Substitutions in an antibody Fv against the sulfurtransferase TusA

TusA, from Pseudomonadota: MSTTTPGDGADFWDAGGMGCGELILKLRKHLKRMPGQVMRVVAHDAGAIHDIPAFCRMTRNELERYEPETHTFWIRSRLDW

Starting heavy (HC) and light (LC) variable domains, each numbered sequentially: VH: QVQLQESGPGLVAPSQSLSITCTVSGFSLSSAVINWVRQPPGKGLEWLGMIFFDDETYYNSALKSRLSISKDNSKSQVFLKMNSLHTDDTARYYCARNLFLRMAYWGQGTTLTVSS VL: DIVLTQSPASLSASVGETVTITCRASGNIYRDLAWYQQKQGKSPQLLVYYASSLVDGVPSRFSGSGSGTQYSLKINSLQPDDFGSYYCQHNYRGTVTFGGGTKLEIK

Backbone model:
């Protein structure tokens, strides 16, 4: 389902209940292919609320927005992959 | 089931290079992040670097000019190479697998002594 | 880079006592802090992640707490098996940082 987001060209990914190991692997792969662009990720794994922001800080990607009610994260991919 | 085991030369002369191998089992390196950590005798833990599942590497900035981390997924091996050894590099060297950003699984470590 | 400062560097305590080890970060680490235990002659073992979550099998007498720049590991009712060294750890912008460690010795 498409939503209105900041950041033109956003890609959307519903990760469902995917666990943190696989989630982070695939998130990194997606972000690498879209430098400078925003990905919208839905993630229901209980650890995602901690792991996704920590991943962004570690890997120098930017968590621009988080909506807890929809489990949705907006992540701007870094330019220098 | 998850296991990591370090192997290295044990004793190396100063100015030479170190090569240590971490052999893993119970998981695939194509989905893992592996760290190298060392501990000089009687001292604390020092992170050396890590390699992500997509081969991107990160290094301790103080040691970066001397370090190289690589891996071979098909052999389940991660390699640490360190050049221009000093006696200060004497330590126990560990490899460790992340569970996300925390090192949940550790090898037993292998001791390197740098001595003439 | 984030610097982690542990205190005390060493601590003597008796079985049955309660001790607290601290880890201070040079900037906000958003509770992304792990604690490790290392017994003499052994590899480190993860005890706590995300500041306060205990790894399965870690006794409930261990507890982690903190936010922002100040974090603690508390050990209630010390047992002989608890003596060893403790390290905090954080990840930030491609760097992994350990605290200097706290050696916990039997009195």
């Amino acid at each position: 389902m498409s939503t209105t987001t900041p950041g033109d060209g956003a890609d959307f990914w519903d990760a469902g209940g995917m666990g943190c190991g696989e989630l982070i692997l695939k998130l990194r792969k997606h972000l690498k292919r879209m430098p400078g662009q925003v990905m919208r990720v839905v993630a229901h794994d209980a650890g995602a609320i901690h792991d996704i922001p920590a991943f962004c800080r570690m890997t120098r990607n930017e968590l621009e927005r988080y909506e807890p009610e929809t489990h949705t994260f907006w992540i701007r991919s870094r330019l220098d992959w | 089931q998850v296991q990591l085991q370090e192997s290295g030369p044990g004793l190396v002369a100063p100015s030479q290079s170190l090569s240590i191998t971490c052999t893993v089992s119970g998981f695939s390196l194509s989905s893992a992040v592996i760290n190298w950590v060392r501990q000089p005798p009687g001292k604390g833990l020092e992170w050396l670097g890590m390699i992500f599942f997509d081969d991107e590497t990160y290094y301790n900035s103080a040691l970066k000019s001397r370090l190289s981390i690589s891996k071979d997924n098909s052999k389940s091996q991660v390699f640490l190479k360190m050049n221009s050894l000093h006696t200060d590099d004497t330590a126990r060297y560990y490899c460790a697998r992340n569970l996300f950003l925390r090192m949940a699984y550790w090898g037993q470590g292998t001791t390197l002594t740098v001595s003439s | 880079d984030i610097v982690l400062t542990q205190s005390p560097a060493s601590l003597s305590a008796s079985v049955g006592e309660t001790v607290t080890i601290t880890c201070r970060a040079s900037g906000n680490i958003y509770r992304d802090l792990a604690w490790y235990q290392q017994k003499q002659g052994k590899s480190p073992q993860l005890l706590v992640y995300y500041a306060s979550s205990l790894v399965d099998g870690v006794p409930s007498r261990f507890s982690g707490s903190g936010s922002g720049t100040q974090y603690s590991l508390k050990i209630n009712s010390l047992q002989p098996d608890d003596f060893g060294s403790y390290y905090c750890q954080h990840n930030y912008r491609g760097t992994v940082t350990f605290g200097g460690g706290t050696k916990l010795e039997i009195k």

Every structure here is computed, and every gain, loss or tie is likewise an estimate, not a measurement.

In the starting baseline, HC Phe52 in CDR-H2 rests against TusA Arg28 and Thr59, while LC Tyr50 in CDR-L2 lies against TusA His50 and hydrogen-bonds to it. What follows from HC p.Phe52Asp with LC p.Tyr50Ala?

Prediction: The mutant is far inferior by the score and has no reliable binding pose. Aspartate might suit an arginine, but losing two aromatic faces probably costs more.

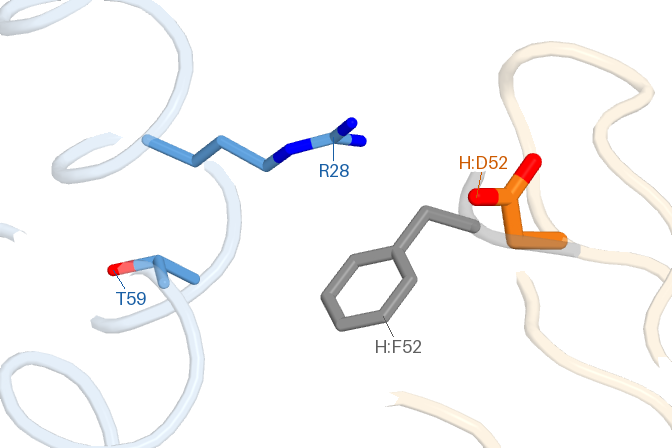
HC p.Phe52Asp beside TusA Arg28 and Thr59, with the old side chain gray, the new one orange and target residues blue. Here and below, any dashes link polar atoms that lie close in one sampled model; the text follows the consensus of the predictions, so the two can differ.

HC Ser30 in CDR-H1 only grazes TusA Leu25. How does HC p.Ser30Asn fare?

Prediction: The score is essentially unchanged, and the baseline stays. Asparagine also just brushes Leu25, and HC Phe52 loses TusA Thr59. This peripheral position seems to tolerate either small polar residue.

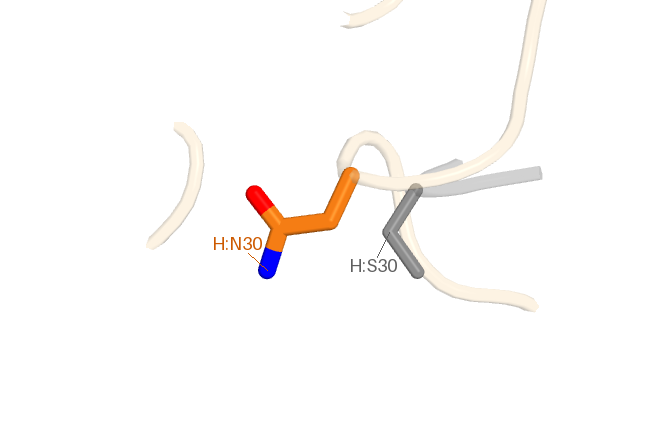
HC p.Ser30Asn, with no target residue near enough to draw.

LC Tyr30 in CDR-L1 leans on TusA Arg57, and LC Tyr92 in CDR-L3 skims TusA Arg57 and Met58. What happens with LC p.Tyr30Gly and LC p.Tyr92Trp?

Prediction: This pair is inferior by the score, and its placement is uncertain. Glycine may leave the arginine uncovered, or tryptophan may crowd it.

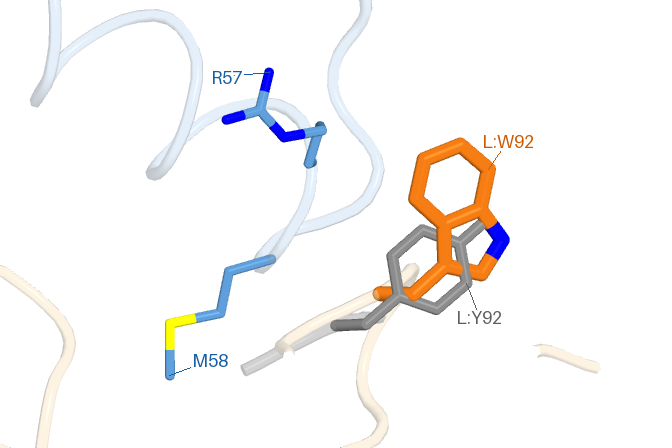
LC p.Tyr92Trp near TusA Arg57 and Met58.

HC Tyr58 in CDR-H2 lightly touches TusA Arg28, Thr59 and Arg78. What if HC p.Tyr58Val accompanies LC p.Tyr30Asn, which replaces the ring against TusA Arg57?

Prediction: By the score, the mutant is much inferior, with no dependable pose. Both substitutions remove rings near arginines, which favor flat aromatic neighbors, and either could be responsible.

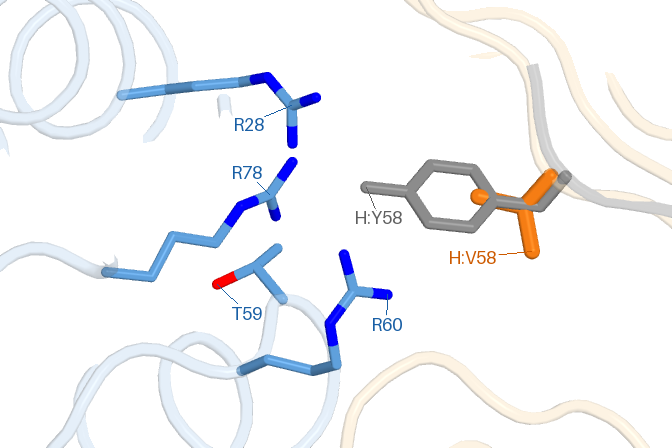
HC p.Tyr58Val overlaid on the baseline pose, with TusA Arg28, Thr59, Arg60 and Arg78.

HC Arg102 in CDR-H3 has no lasting contact with TusA. What does HC p.Arg102Pro do?

Prediction: It is inferior by the score. Proline makes no steady contact either. Hydrogen bonds appear from HC Tyr58 to TusA Arg78 and between the backbones of LC Arg93 and TusA Met58, but HC Phe100 loses TusA Ala54. Proline's rigid backbone may distort the loop.

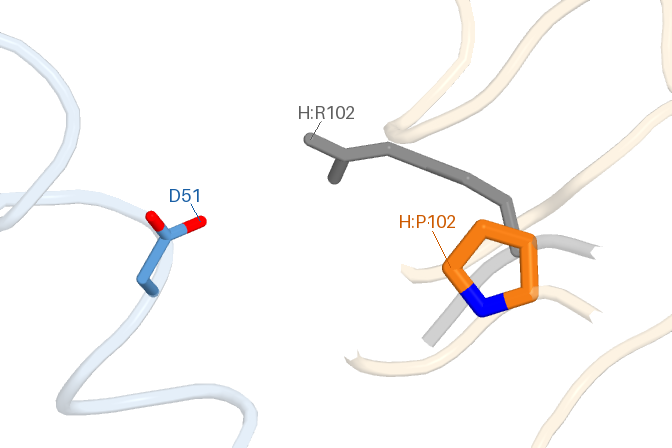
HC p.Arg102Pro with TusA Asp51.

HC Asp54 in CDR-H2 forms salt bridges with TusA Arg28 and Lys32, and HC Phe100 in CDR-H3 covers TusA Ile24, Asp51, Ala54 and Phe55. How do HC p.Asp54Gln and HC p.Phe100His perform together?

Prediction: They are markedly inferior by the score, and no convincing pose emerges. Neutral glutamine cannot form the salt bridges, and histidine may cover the largely nonpolar patch poorly; their effects cannot be separated.

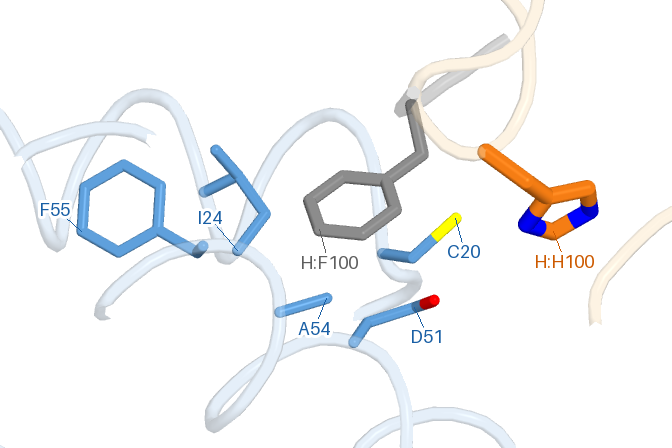
HC p.Phe100His overlaid on the baseline pose, with TusA Cys20, Ile24, Asp51, Ala54 and Phe55.

HC Phe53 in CDR-H2 sits against TusA Leu25 and Arg28, and HC Tyr58 skims TusA Arg28, Thr59 and Arg78. What comes of HC p.Phe53Tyr with HC p.Tyr58Trp?

Prediction: The score is about level, so neither is kept. HC Tyr53 retains both contacts and HC Trp58 reaches TusA Arg60, while packing lapses between HC Phe52 and TusA Thr59 and between HC Asp54 and TusA Arg28. Gains and losses may cancel.

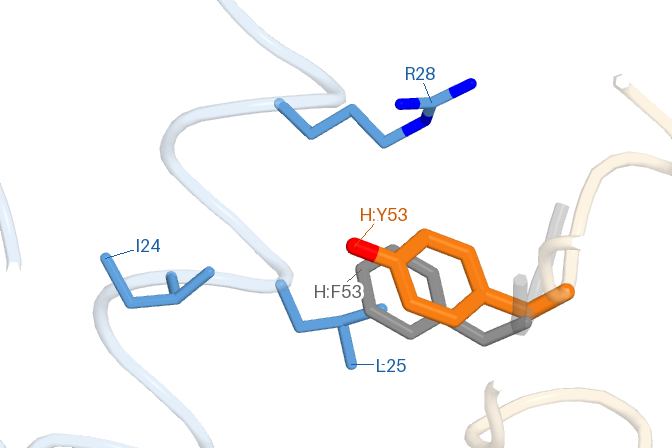
HC p.Phe53Tyr with TusA Ile24, Leu25 and Arg28.

HC Phe100 lies over TusA Ile24, Asp51, Ala54 and Phe55, whereas HC Met103, in the same loop, has no steady target contact. What results from HC p.Phe100Arg with HC p.Met103Ile?

Prediction: The mutant is superior by the score and becomes the baseline. HC Arg100 meets TusA Cys20 and forms a salt bridge with Asp51; HC Ile103 stays off the target. HC Leu101 picks up TusA Asp51 and Phe55, and HC Phe53 gains TusA Lys29, though HC Phe52 and Asp54 each shed a packing contact. Pairing the acid while leucine covers the nonpolar patch plausibly helps, but isoleucine may also contribute by shaping the loop.

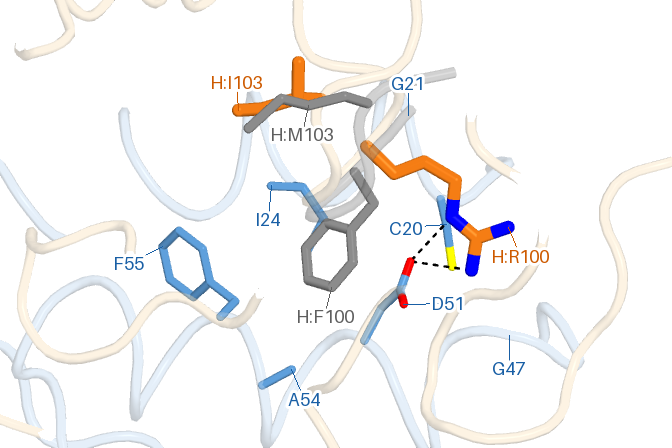
HC p.Phe100Arg and p.Met103Ile with TusA Cys20, Gly21, Ile24, Gly47, Asp51, Ala54 and Phe55.

LC Asn91 in CDR-L3 rests on TusA Met58. How does LC p.Asn91Asp compare with the baseline?

Prediction: It is far inferior by the score and yields no trustworthy pose. The shape hardly changes, so the new charge may be poorly accommodated in this background, though contacts offer no explanation.

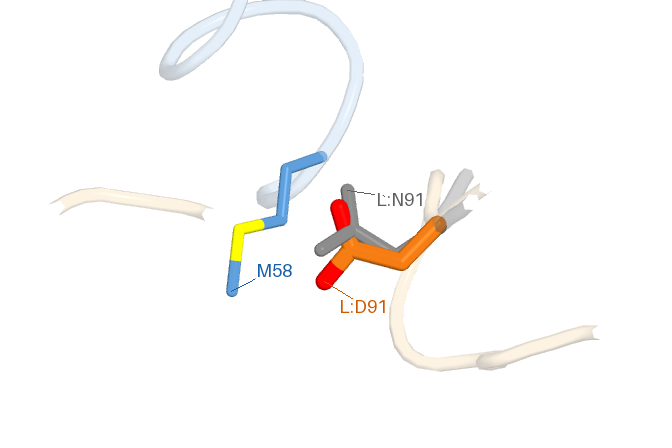
LC p.Asn91Asp overlaid on the baseline pose, with TusA Met58.

HC Asp54 pairs with TusA Arg28 and Lys32, and LC Tyr30 lies along TusA Arg57. What is the effect of HC p.Asp54Leu with LC p.Tyr30Arg?

Prediction: The score marks this mutant as greatly inferior, and its pose is unresolved. One substitution removes an acid from a basic patch and the other sets arginine beside arginine, so both probably worsen the charge match.

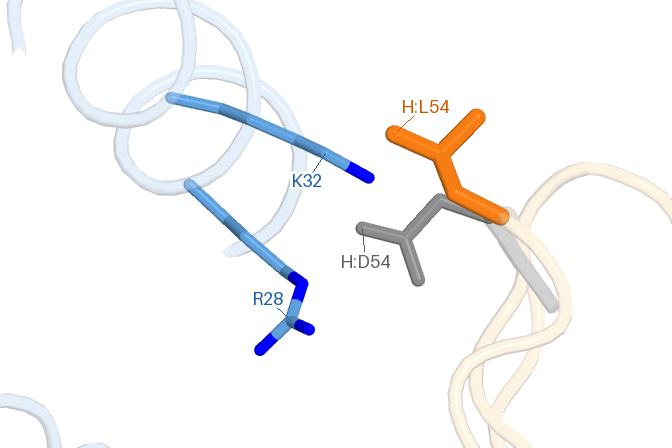
HC p.Asp54Leu overlaid on the baseline pose, with TusA Arg28 and Lys32.

HC Tyr58 now grazes TusA Arg28, Arg60 and Arg78, and LC Gly94 in CDR-L3 shares a backbone hydrogen bond with TusA Met58. How do HC p.Tyr58Gln and LC p.Gly94Trp fare?

Prediction: Together they are far inferior by the score, without a credible pose. Such a close backbone approach may leave no room for tryptophan, although the lost HC ring could also matter.

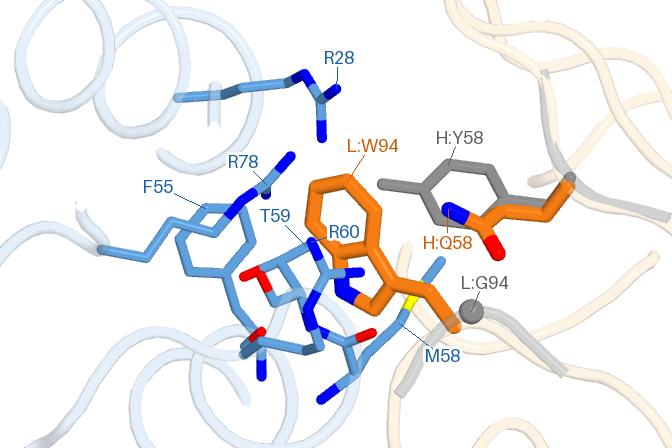
LC p.Gly94Trp and HC p.Tyr58Gln overlaid on the baseline pose, with TusA Arg28, Phe55, Met58, Thr59, Arg60 and Arg78.

HC Arg100 engages TusA Cys20 and Asp51, and LC Tyr50 holds TusA His50. What follows from HC p.Arg100Lys with LC p.Tyr50Ser?

Prediction: The mutant is heavily inferior by the score and cannot be placed with confidence. Lysine preserves the charge, so suspicion falls on the lost tyrosine, though neither substitution is tested alone.

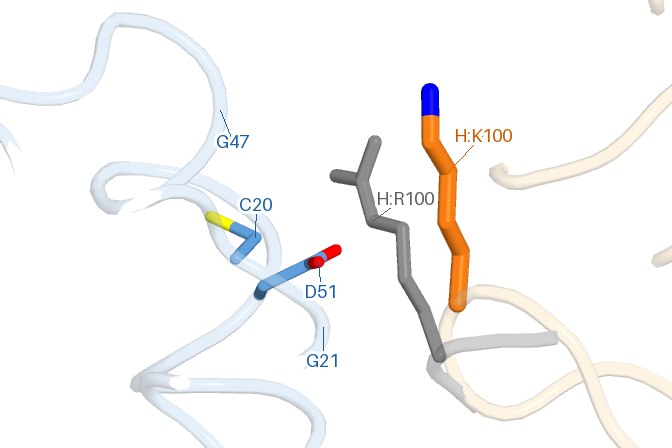
HC p.Arg100Lys overlaid on the baseline pose, with TusA Cys20, Gly21, Gly47 and Asp51.

HC Ser31 in CDR-H1 touches TusA Leu25, and HC Leu101 in CDR-H3 nestles against TusA Asp51, Ala54 and Phe55. What happens with HC p.Ser31Arg and HC p.Leu101Tyr?

Prediction: By the score this pair is far inferior, and no firm pose is found. Tyrosine may overfill the leucine's site, and arginine brings positive charge toward an already basic helix.

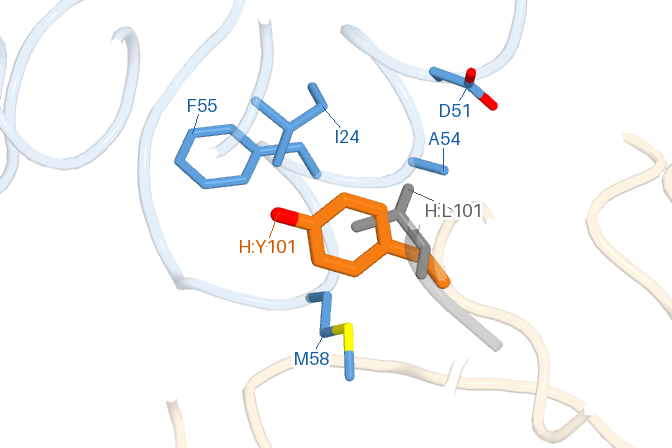
HC p.Leu101Tyr with TusA Ile24, Asp51, Ala54, Phe55 and Met58.

HC Glu56 in CDR-H2 forms salt bridges with TusA Arg28 and Arg78, while HC Tyr58 makes only glancing contacts with those and Arg60. What comes of HC p.Glu56Asp with HC p.Tyr58Trp?

Prediction: This mutant is superior by the score, and both substitutions enter the baseline. The shorter acid keeps both salt bridges, and tryptophan's broader ring settles against TusA Arg60. That packing may help, but the same tryptophan gives only a tie alongside HC p.Phe53Tyr, so it cannot take sole credit.

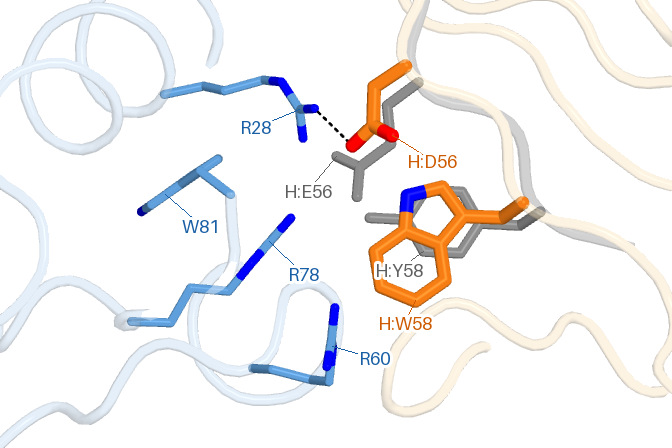
HC p.Glu56Asp and p.Tyr58Trp with TusA Arg28, Arg60, Arg78 and Trp81.

HC Phe52 lies against TusA Arg28. How does HC p.Phe52Leu perform?

Prediction: It is much inferior by the score, with no reliable pose. Leucine is also hydrophobic, so this single substitution suggests that the flat ring itself matters, perhaps through a cation–π interaction with the arginine.

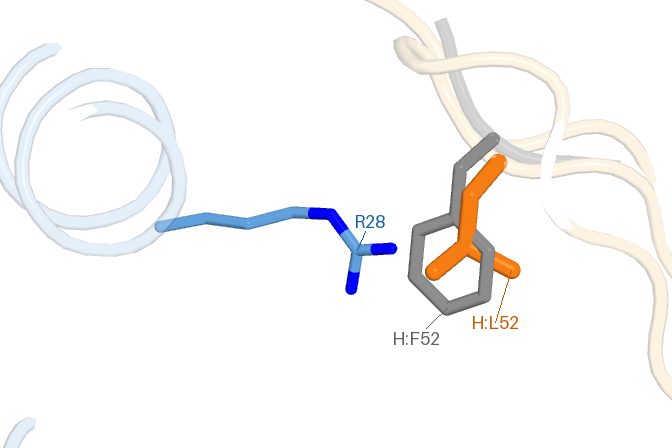
HC p.Phe52Leu overlaid on the baseline pose, with TusA Arg28.

HC Arg100 touches TusA Cys20 and pairs with Asp51. What does HC p.Arg100Tyr do?

Prediction: Mutant and baseline are comparable by the score, and arginine stays. Tyrosine lies on TusA Cys20 and Gly21, and HC Met50 gains TusA Met58. HC Leu101 loses TusA Ile24 and Asp51, and LC Asp32 loses TusA Ala54. The salt bridge is apparently replaceable by packing.

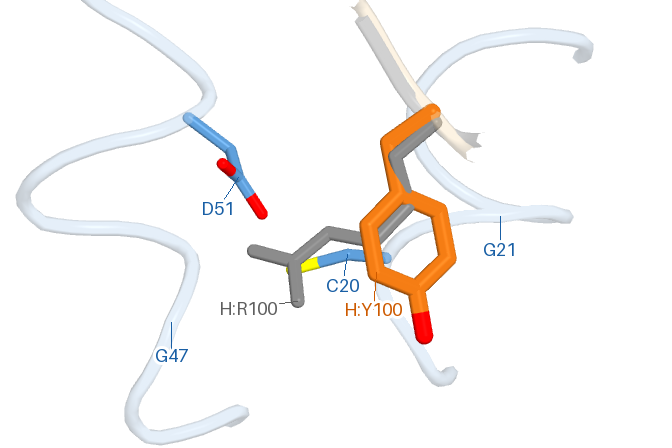
HC p.Arg100Tyr with TusA Cys20, Gly21, Gly47 and Asp51.

LC Asn91 still rests on TusA Met58. How does LC p.Asn91Asp compare with the present baseline?

Prediction: Here it is superior by the score and is carried forward. Aspartate stays on TusA Met58, which gains HC Met50 but loses HC Leu101 and its backbone bond to LC Arg93; LC Asp32 loses TusA Ala54. These shifts do not explain the gain. The same substitution is far inferior before HC Asp56 and Trp58 arrive, so its effect may depend on background or reflect uncertainty in the modelling.

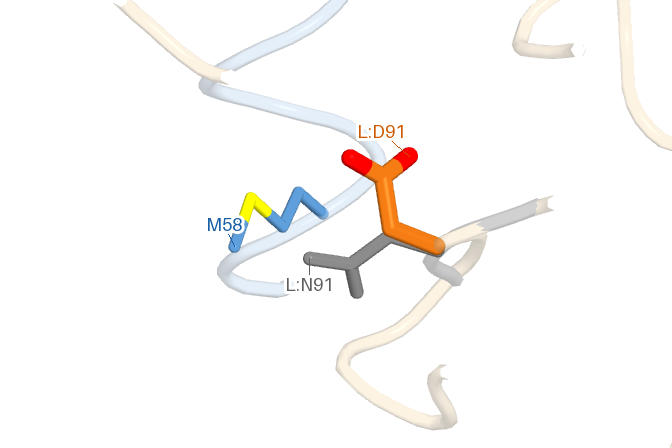
LC p.Asn91Asp with TusA Met58.

HC Met50 in CDR-H2 presses against TusA Met58. What results from HC p.Met50Leu?

Prediction: The mutant is superior by the score and becomes the baseline. Leucine has no steady target contact, while HC Trp58 and Leu101 now lie against TusA Met58. The shorter side chain may let these neighbors fit better.

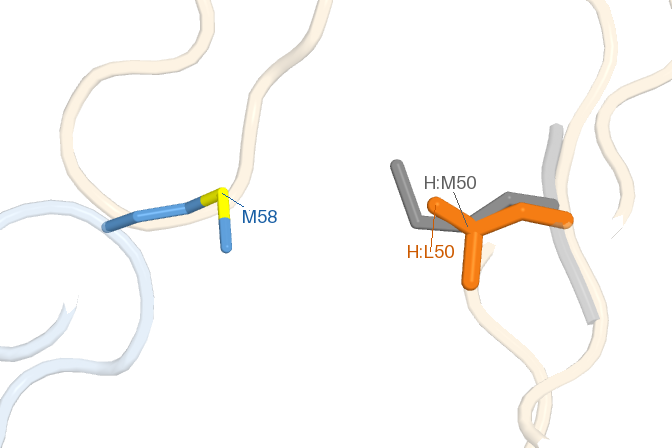
HC p.Met50Leu with TusA Met58.

This is the best design overall, far superior to the start by the score and with a confidently predicted interface. It carries HC p.Met50Leu, p.Glu56Asp, p.Tyr58Trp, p.Phe100Arg and p.Met103Ile, plus LC p.Asn91Asp.

Its sequences: VH: QVQLQESGPGLVAPSQSLSITCTVSGFSLSSAVINWVRQPPGKGLEWLGLIFFDDDTWYNSALKSRLSISKDNSKSQVFLKMNSLHTDDTARYYCARNLRLRIAYWGQGTTLTVSS VL: DIVLTQSPASLSASVGETVTITCRASGNIYRDLAWYQQKQGKSPQLLVYYASSLVDGVPSRFSGSGSGTQYSLKINSLQPDDFGSYYCQHDYRGTVTFGGGTKLEIK

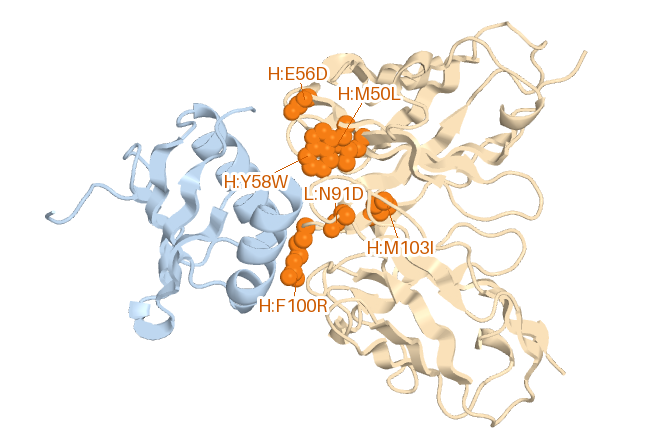
The whole final complex, with TusA pale blue, the antibody pale orange and side chains that differ from the start as orange spheres.

The predictions favor meeting TusA's basic, largely helical face with rings and acids. Around TusA Arg28 and Lys32, that means aromatics at HC 52 and 53 and acids at HC 54 and 56. TusA Arg57 takes LC Tyr30 and Tyr92 plus a salt bridge from LC Asp32, and TusA His50 takes LC Tyr50.

For the patch around TusA Ile24, Ala54, Phe55 and Met58, they favor leucine at HC 101, with arginine or tyrosine at HC 100 reaching TusA Cys20. TusA Met58 is also met by HC Trp58 and LC Asp91, the latter favored in only one background. LC Arg93 and Gly94 supply backbone hydrogen bonds to TusA Arg57 and Met58.

The clearest substitutions to avoid are leucine at HC 52 and proline at HC 102. On evidence from paired substitutions only, the predictions also disfavor removing the rings at LC 30, LC 50 or HC 58, neutralizing HC 54, and adding bulk at LC 94 or HC 101.